# Nanobody mutations against a putative N-acetylmannosamine-6-phosphate 2-epimerase

The target is a putative N-acetylmannosamine-6-phosphate 2-epimerase: MSFLKKLKGPFVVSCQALEDEPLHSSEIMAKMAIAAEMGGADGIRANSVSDIQAIKQAVDLPVVGILKRDYDDSDVFITATKKELDELFTSSVDMIALDATSRKRPNGETLASLVAYAKQTRPDIELMADVSSVEEAVEAEKLGFDCVSTTLIGYTKETEGQSLFDDHFKRLKEMRKRLSIPVVAEGKLNTPELATSALLNGADFIVVGSAITRPQLITATFKQAIDQRHKG

The starting nanobody, numbered sequentially along its chain: QVQLVESGGGLVQPGGSLRLSCAASGRNFDKNVMNWVRQPPGKGLEWVSGIKGRSGPTTYADSVEGRFTIIRDNDKKMVYLQMTSLKTEDTAVYYCARTFGMFGPLLYEGQGTQVTVSS

Modelled complex:
Amino acid sequence: MSFLKKLKGPFVVSCQALEDEPLHSSEIMAKMAIAAEMGGADGIRANSVSDIQAIKQAVDLPVVGILKRDYDDSDVFITATKKELDELFTSSVDMIALDATSRKRPNGETLASLVAYAKQTRPDIELMADVSSVEEAVEAEKLGFDCVSTTLIGYTKETEGQSLFDDHFKRLKEMRKRLSIPVVAEGKLNTPELATSALLNGADFIVVGSAITRPQLITATFKQAIDQRHKG
Amino acid sequence: QVQLVESGGGLVQPGGSLRLSCAASGRNFDKNVMNWVRQPPGKGLEWVSGIKGRSGPTTYADSVEGRFTIIRDNDKKMVYLQMTSLKTEDTAVYYCARTFGMFGPLLYEGQGTQVTVSS
């Protein structure tokens, strides 16, 4: 059964903690997913085979998986190559998300070849395109992705400093107009109000991560606000 | 637990130079992408520069390219930002930061060091 068919509402929570983060553990990520489910999440986004498997055993929610790996010859790090796809295929993932930007991938691999490979090898697993622009979203639909996500707006050199909500969600609205596949809003949706606004401005569902599942970053936002209290 | 401690800030005239230092603790320093980010007065965080793990590639914001150089010393667990040709627009609190990937989300940051460029 596909991720999109299993998803019962618009709220996906990203449960990730990388190697140097204090909550790095598949056991902890499974408990994080249980907490997200208790709080009303409709799906989970997760990184790594071990985290995906632990989460799938702990909750009855659809899971979109990624595999983050940093390569010296590329800025692409979300499911960048065939190697990451092959590893994710060994998991119980319902959907795989890939960086779908126009940036050069490691080892001279292309996005088109990766999509073709995934569809031929595991047609039962849906694909999410993590993009940084409307143009990349349009190309991802042409390549056969099942949905498009705004994940990389603000996370490329070209979009650094930008946010999805800039100009009253202009890019999200444009993606909604130009695409026939679902549009997902992810990235810097750091309050319930911003998350709700993304749904009202064209997203079919949303993904919220650090604002829910990275307490060290949540703590830092409180500390920054407290430290600024006298500066008006 | 990871700690990042910045130093080397100060008051400098336009056209001047400063070198910022970041002392890191914790595991896997040599594998991680290290960054400098800054917060100008009354604004949000702005990415300045990053350096990939080991002795990997460097990347710079357009506003600082050619003027700033990021350097790492993996043995000492240090990151430096060599700043030259400073402008009043460079006035900010500068933070050393750890990310996954060159432009990934911020994982950790220090308490910052103030740089003021003023006549």
């Amino acid at each position: 059964m596909s991720f999109l068919k299993k998803l019962k509402g618009p709220f996906v929570v990203s449960c990730q903690a990388l190697e140097d983060e204090p909550l790095h553990s598949s056991e902890i990520m499974a408990k994080m997913a249980i907490a997200a489910e208790m709080g009303g999440a409709d799906g989970i986004r997760a990184n790594s085979v071990s985290d995906i498997q632990a989460i799938k055993q702990a909750v009855d929610l659809p899971v979109v998986g990624i595999l983050k790996r940093d390569y010296d010859d590329s800025d692409v790090f979300i499911t960048a190559t065939k190697k990451e796809l092959d590893e994710l295929f060994t998991s119980s993932v319902d959907m795989i998300a890939l960086d779908a930007t126009s940036r050069k991938r490691p080892n001279g691999e292309t996005l088109a070849s990766l999509v073709a490979y995934a569809k031929q090898t595991r047609p039962d697993i849906e694909l999410m395109a993590d993009v940084s622009s409307v143009e990349e979203a349009v190309e991802a639909e042409k390549l056969g992705f099942d949905c498009v996500s705004t994940t990389l707006i603000g996370y490329t050199k070209e979009t650094e400093g930008q946010s999805l909500f800039d100009d009253h969600f202009k890019r999200l609205k444009e993606m909604r107009k130009r695409l026939s596949i679902p549009v997902v809003a992810e990235g810097k949706l750091n309050t319930p109000e911003l998350a709700t606004s993304a749904l009202l401005n064209g997203a079919d569902f949303i993904v919220v991560g650090s604002a829910i599942t990275r307490p060290q970053l949540i703590t830092a936002t409180f500390k920054q606000a407290i430290d600024q209290r006298h500066k008006g | 637990q990871v700690q990042l401690v910045e130093s080397g800030g100060g008051l400098v005239q336009p056209g001047g130079s400063l070198r910022l230092s970041c002392a890191a603790s914790g595991r896997n320093f040599d594998k991680n992408v290290m960054n400098w980010v800054r917060q100008p007065p009354g604004k949000g965080l702005e990415w300045v520069s990053g350096i990939k793990g080991r002795s990997g590639p460097t990347t710079y914001a357009d506003s600082v390219e050619g003027r700033f150089t990021i350097i790492r010393d993996n043995d000492k667990k240090m990151v430096y930002l060599q700043m030259t040709s400073l402008k009043t627009e460079d006035t900010a609190v500068y933070y050393c930061a750890r990310t996954f990937g060159m432009f990934g989300p911020l994982l950790y940051e220090g308490q910052g060091t103030q740089v003021t460029v003023s006549s």

All structures and binding effects described here are computed, and none is measured.

## Round 1: P105E/L106I

Q: Does P105E/L106I push predicted affinity up or down?

A: Far down. The binder's Pro105 originally rests against target Tyr155, while its Leu106 only grazes target Leu217. The variant cannot be placed reliably, and this round alone cannot separate the mutations.

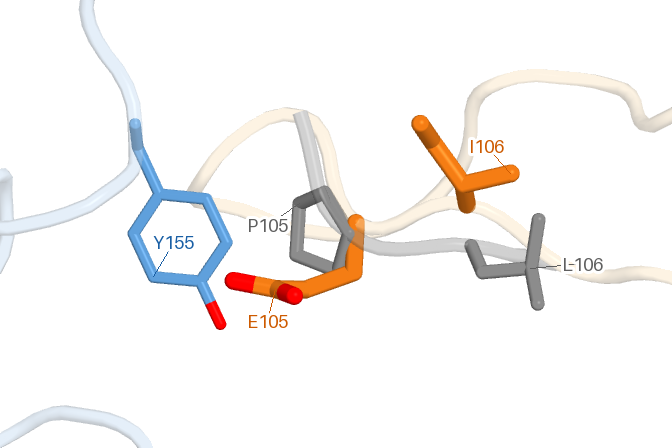
P105E/L106I overlaid on the parent's pose near target Tyr155, with old side chains gray, new ones orange and target residues blue. Here and below, any dashes link polar atoms that lie close in one sampled model; some don't hold up in repeat predictions, and the text doesn't count them.

## Round 2: P105E

Q: Does P105E alone weaken predicted binding?

A: Yes, greatly, and no dependable pose emerges. This parent sequence may rely on proline's ring to cover target Tyr155 and stiffen the binder's loop, jobs a flexible, charged glutamate does less well.

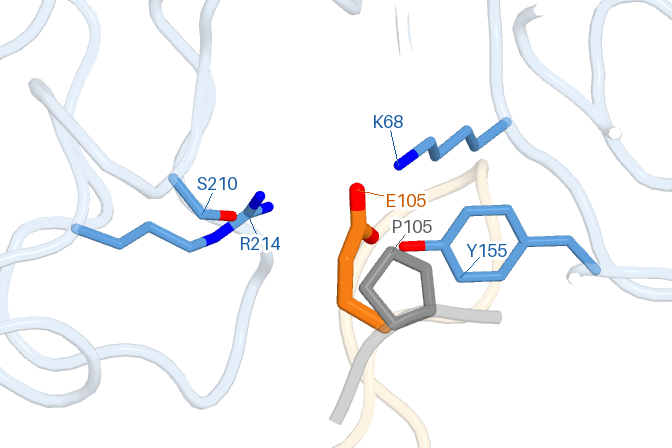
P105E overlaid on the parent's pose near target Lys68, Tyr155, Ser210 and Arg214.

## Round 3: F103M

Q: Is the nanobody a worse binder after F103M?

A: Yes, it is predicted to bind far worse. The binder's Phe103 nestles against target Asp75, Tyr155, Thr156 and Lys157. Methionine's placement is uncertain, but a flexible hydrophobic chain probably cannot replace that broad ring.

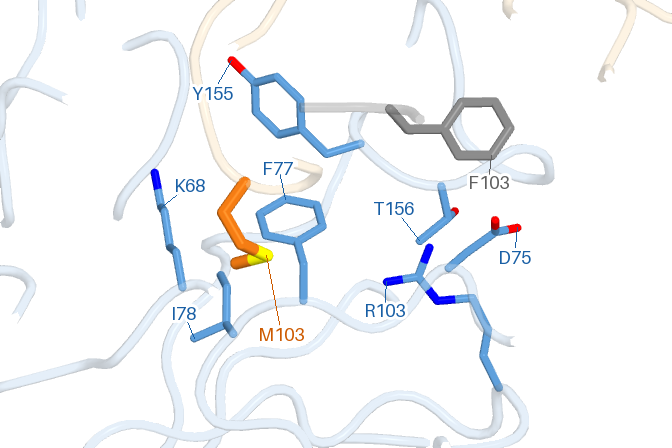
F103M overlaid on the parent's pose among target residues including Asp75, Phe77, Tyr155 and Thr156.

## Round 4: G53P

Q: Might you tell me if G53P makes this a weaker binder?

A: Yes, weaker, by prediction. The binder's Gly53 has no consistent target contact and the variant's pose is uncertain, so contacts don't explain the loss. Proline may restrict a backbone shape that glycine allows.

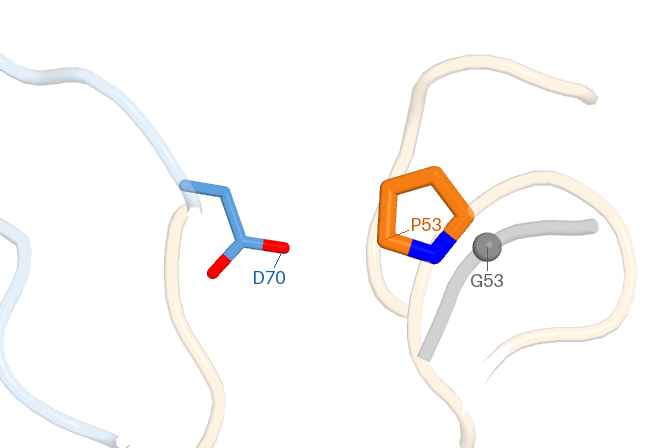
G53P shown with target Asp70.

## Round 5: K52Y/Y108L

Q: Is predicted binding better after K52Y/Y108L, or not?

A: It's worse. The binder's Lys52 forms a salt bridge with target Asp70 and hydrogen-bonds to the target backbone at Tyr71 and Ser74. Its Tyr108 hydrogen-bonds to target Asp20's backbone. Losing either the charge or the hydroxyl could matter, but the mutations come together and yield no trustworthy pose.

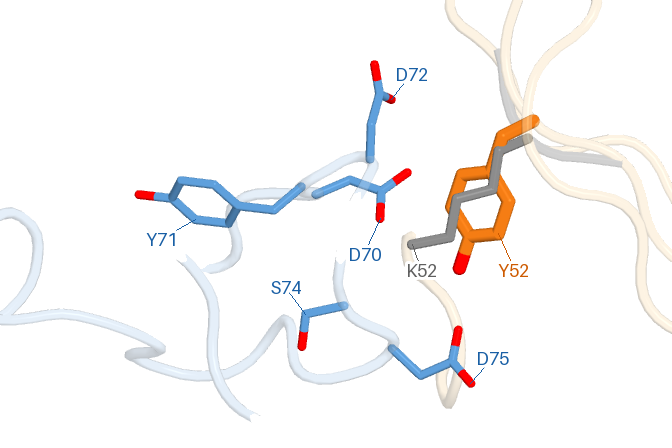
K52Y overlaid on the parent's pose near target Asp70, Tyr71, Asp72, Ser74 and Asp75.

## Round 6: N32H

Q: Is N32H predicted to improve on the parent sequence?

A: Yes, an improvement. The binder's His32 keeps asparagine's hydrogen bond to target Asp20 and also packs against that residue, which plausibly explains the gain. Elsewhere, binder Asn28 gains a hydrogen bond to target Glu19, while binder Trp47 stops packing against target Glu160. N32H joins the parent sequence.

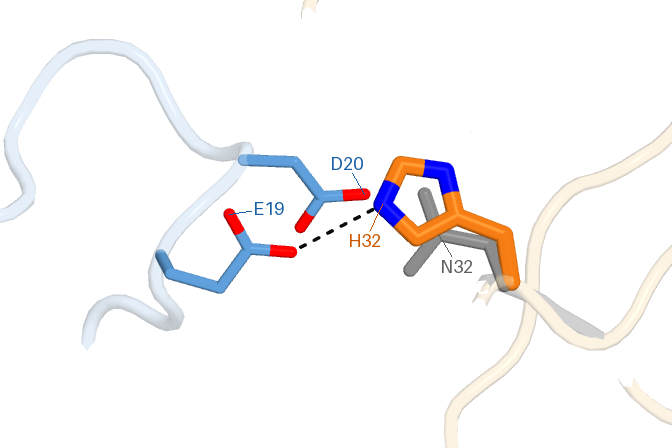
N32H shown with target Glu19 and Asp20.

## Round 7: R98K

Q: In your opinion, does R98K move predicted affinity up or down?

A: Sharply down. The binder's Arg98 forms a salt bridge with target Asp20, and the lysine variant has no reliable pose. Since the charge is preserved, arginine's reach and forked hydrogen-bonding group seem to matter in this parent sequence.

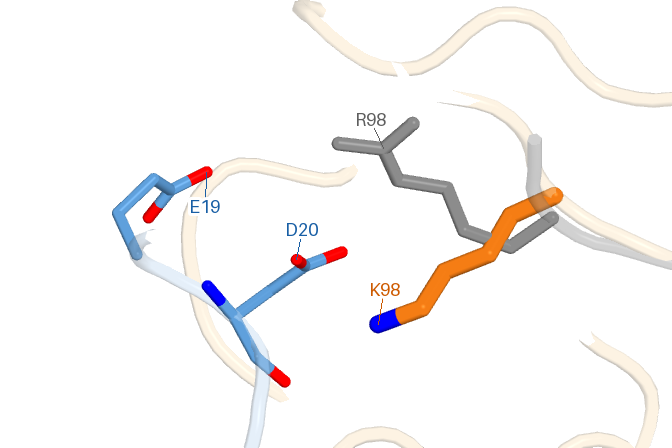
R98K overlaid on the parent's pose near target Glu19 and Asp20.

## Round 8: F103K

Q: Does F103K weaken binding?

A: Yes, the predicted loss is large. Lysine removes the ring lying against target Asp75, Tyr155, Thr156 and Lys157, and its own position is unresolved. Together with the methionine result, this suggests that the site favors aromatic shape, even with an aspartate nearby.

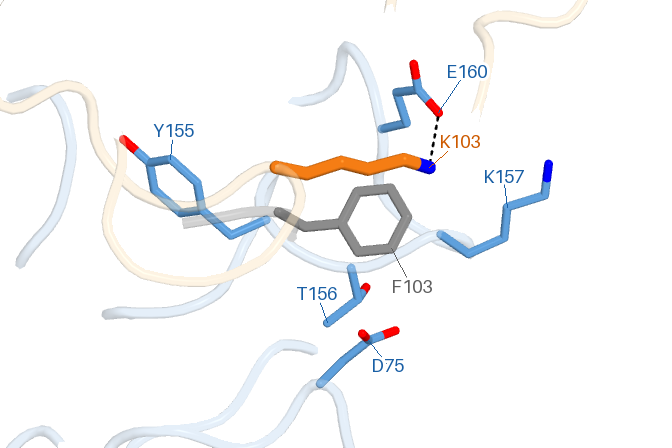
F103K shown with target Asp75, Tyr155, Thr156, Lys157 and Glu160.

## Round 9: L107Y/Y108N

Q: Is L107Y/Y108N a worse binder than the parent sequence?

A: Yes, it is expected to bind much worse. Binder Leu107 packs against target Leu18, while binder Tyr108 leans on target Asp20 and hydrogen-bonds to its backbone. Tyrosine may crowd the first site, or asparagine fall short of the second; the uncertain pose leaves both possibilities open.

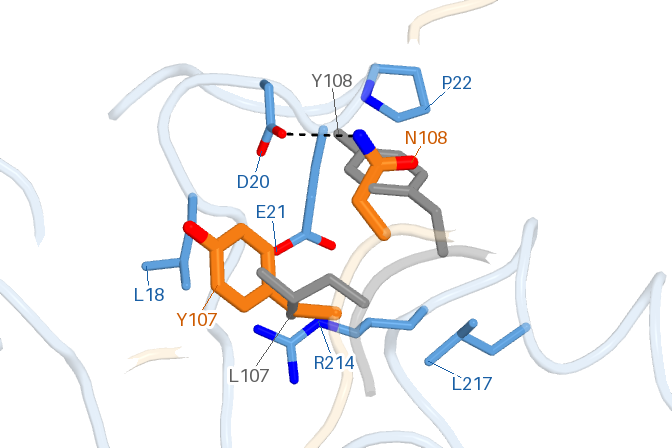
L107Y/Y108N among target residues including Leu18, Asp20 and Glu21.

## Round 10: N28L/G104E

Q: Could you tell me if N28L/G104E makes the nanobody a weaker binder?

A: Yes, far weaker in the prediction. Leucine lacks the polar side chain of binder Asn28, which hydrogen-bonds to target Glu19. Binder Gly104 skims target Phe77 and Tyr155, where glutamate might lack room. The variant has no clear placement, and neither mutation can be singled out.

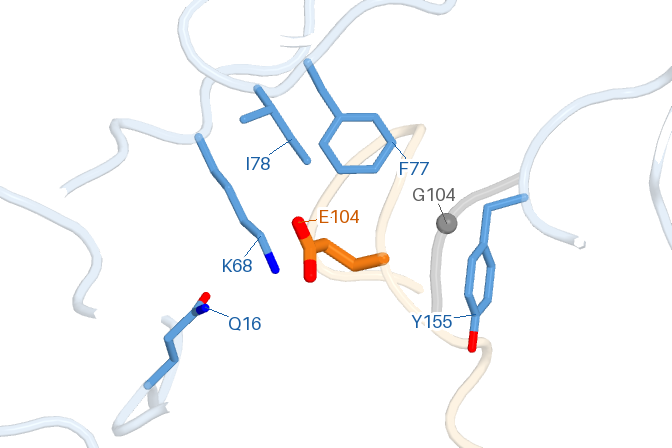
G104E overlaid on the parent's pose near target Gln16, Lys68, Phe77, Ile78 and Tyr155.

## Round 11: L106W

Q: Is modelled binding better after L106W, or not?

A: It's far worse. The binder's Leu106 only brushes target Leu217, so lost contact explains little. Tryptophan's bulk may disturb the binder's loop, though there is no dependable pose to confirm it.

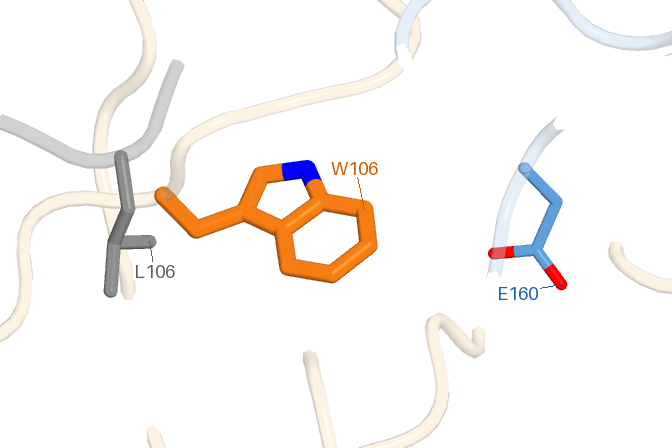
L106W overlaid on the parent's pose, with target Glu160.

## Round 12: P57R/L106I

Q: Would you let me know whether P57R/L106I is a predicted improvement?

A: Yes, it is. Binder Pro57 hardly reaches target Asp72, whereas Arg57 hydrogen-bonds to that residue's backbone and forms a salt bridge with target Asp75. Binder Ile106 grazes target Leu217 as leucine does. Arginine's fit to this acidic loop is the likelier cause, though it is not tested alone.

Elsewhere, binder Trp47 and Ser55 gain packing against target Glu160 and Asp72, respectively, and binder Tyr108 shifts its hydrogen bond from target Asp20's backbone to its side chain. Both mutations carry forward.

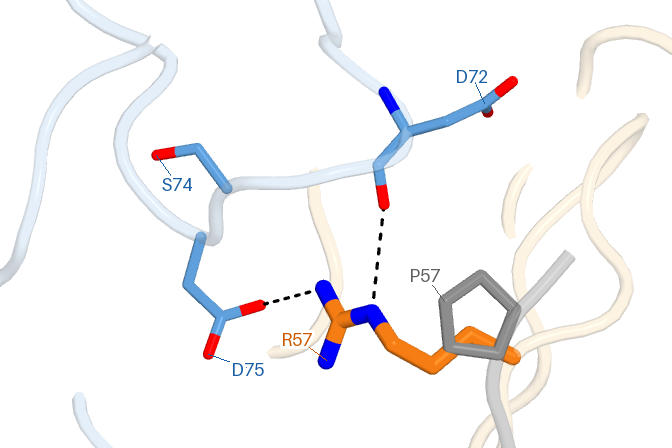
P57R shown with target Asp72, Ser74 and Asp75.

## Round 13: S55H

Q: Would you say S55H pushes predicted affinity up or down?

A: Neither direction, it seems. Binder Ser55 sits against target Asp72, while histidine makes no lasting target contact, suggesting that this packing contributes little. The parent sequence keeps serine.

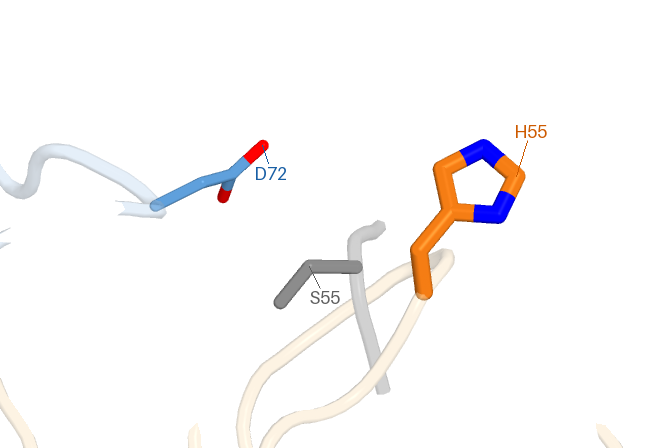
S55H shown with target Asp72.

## Round 14: G101F

Q: Does G101F weaken predicted binding?

A: No, it strengthens it. Binder Gly101 scarcely meets target Asp70 and Phe77, but Phe101 packs against both, as well as target Leu18, Lys68 and Arg69. The ring probably fills space that glycine cannot.

The binder's Phe100 gives up target Lys68 and Arg69. At target Asp20, binder Arg27 gains a salt bridge as Arg98 loses its own, and binder Asn28 adds packing and a hydrogen bond. G101F joins the parent sequence.

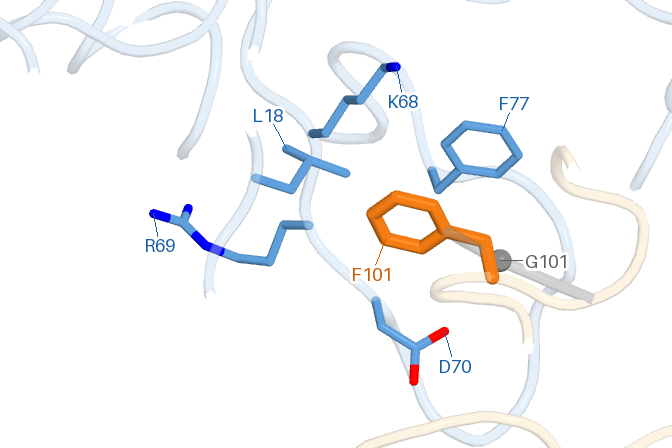
G101F shown with target Leu18, Lys68, Arg69, Asp70 and Phe77.

## Round 15: P105E

Q: Is the current parent sequence a worse binder after P105E?

A: No, it is predicted to bind about the same. Binder Glu105 trades proline's packing against target Tyr155 for a hydrogen bond to target Ser210, a salt bridge with target Arg214 and packing against target Leu217. The contrast with round 2 suggests that the intervening mutations anchor the binder well enough to permit this exchange. Proline stays.

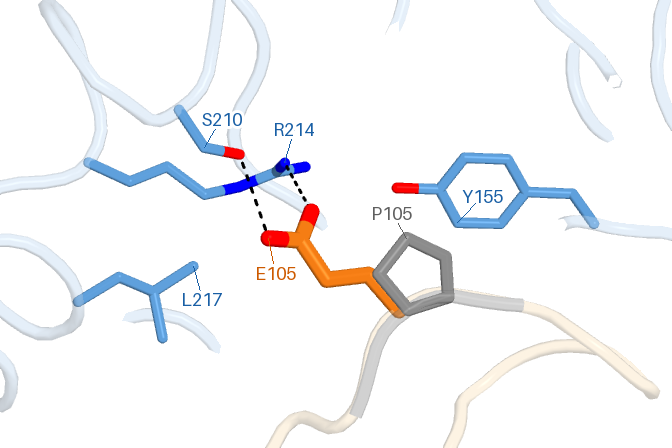
P105E shown with target Tyr155, Ser210, Arg214 and Leu217.

## N32H/P57R/G101F/L106I

The best design carries N32H/P57R/G101F/L106I: QVQLVESGGGLVQPGGSLRLSCAASGRNFDKHVMNWVRQPPGKGLEWVSGIKGRSGRTTYADSVEGRFTIIRDNDKKMVYLQMTSLKTEDTAVYYCARTFFMFGPILYEGQGTQVTVSS

It is predicted to bind far better than the start, with moderate confidence in its modelled interface.

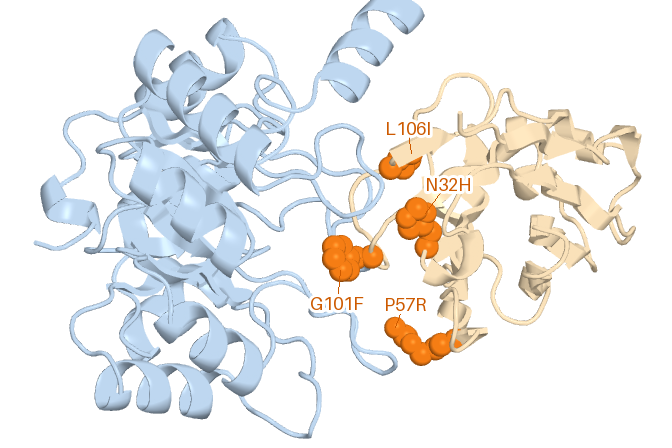
The whole final complex, with the target pale blue, the binder pale orange and the N32H/P57R/G101F/L106I side chains as orange spheres.

## What this target wants from a binder

The predictions favor an aromatic core. Binder Phe101 covers target Leu18, Lys68 to Asp70 and Phe77. Binder Phe103 lies against target Asp75 and Tyr155 to Lys157, and binder Phe100 against target Leu18, Glu19 and Glu21.

Around that core, they favor complementary charges. Binder Arg27, Lys31, Lys52 and Arg57 pair with target Asp20, Glu19, Asp70 and Asp75, respectively, while binder Asp62 meets target Lys157. Histidine is favored at binder position 32, although its contact with target Asp20 is not evident in the final model.

On the binder, the predictions argue against methionine or lysine at 103, proline at 53, tryptophan at 106 and lysine at 98, at least while Arg98 holds its salt bridge. K52Y/Y108L, L107Y/Y108N and N28L/G104E are disfavored as pairs. Proline is the safer choice at 105, where glutamate appears tolerable only once the surrounding interface is better supported.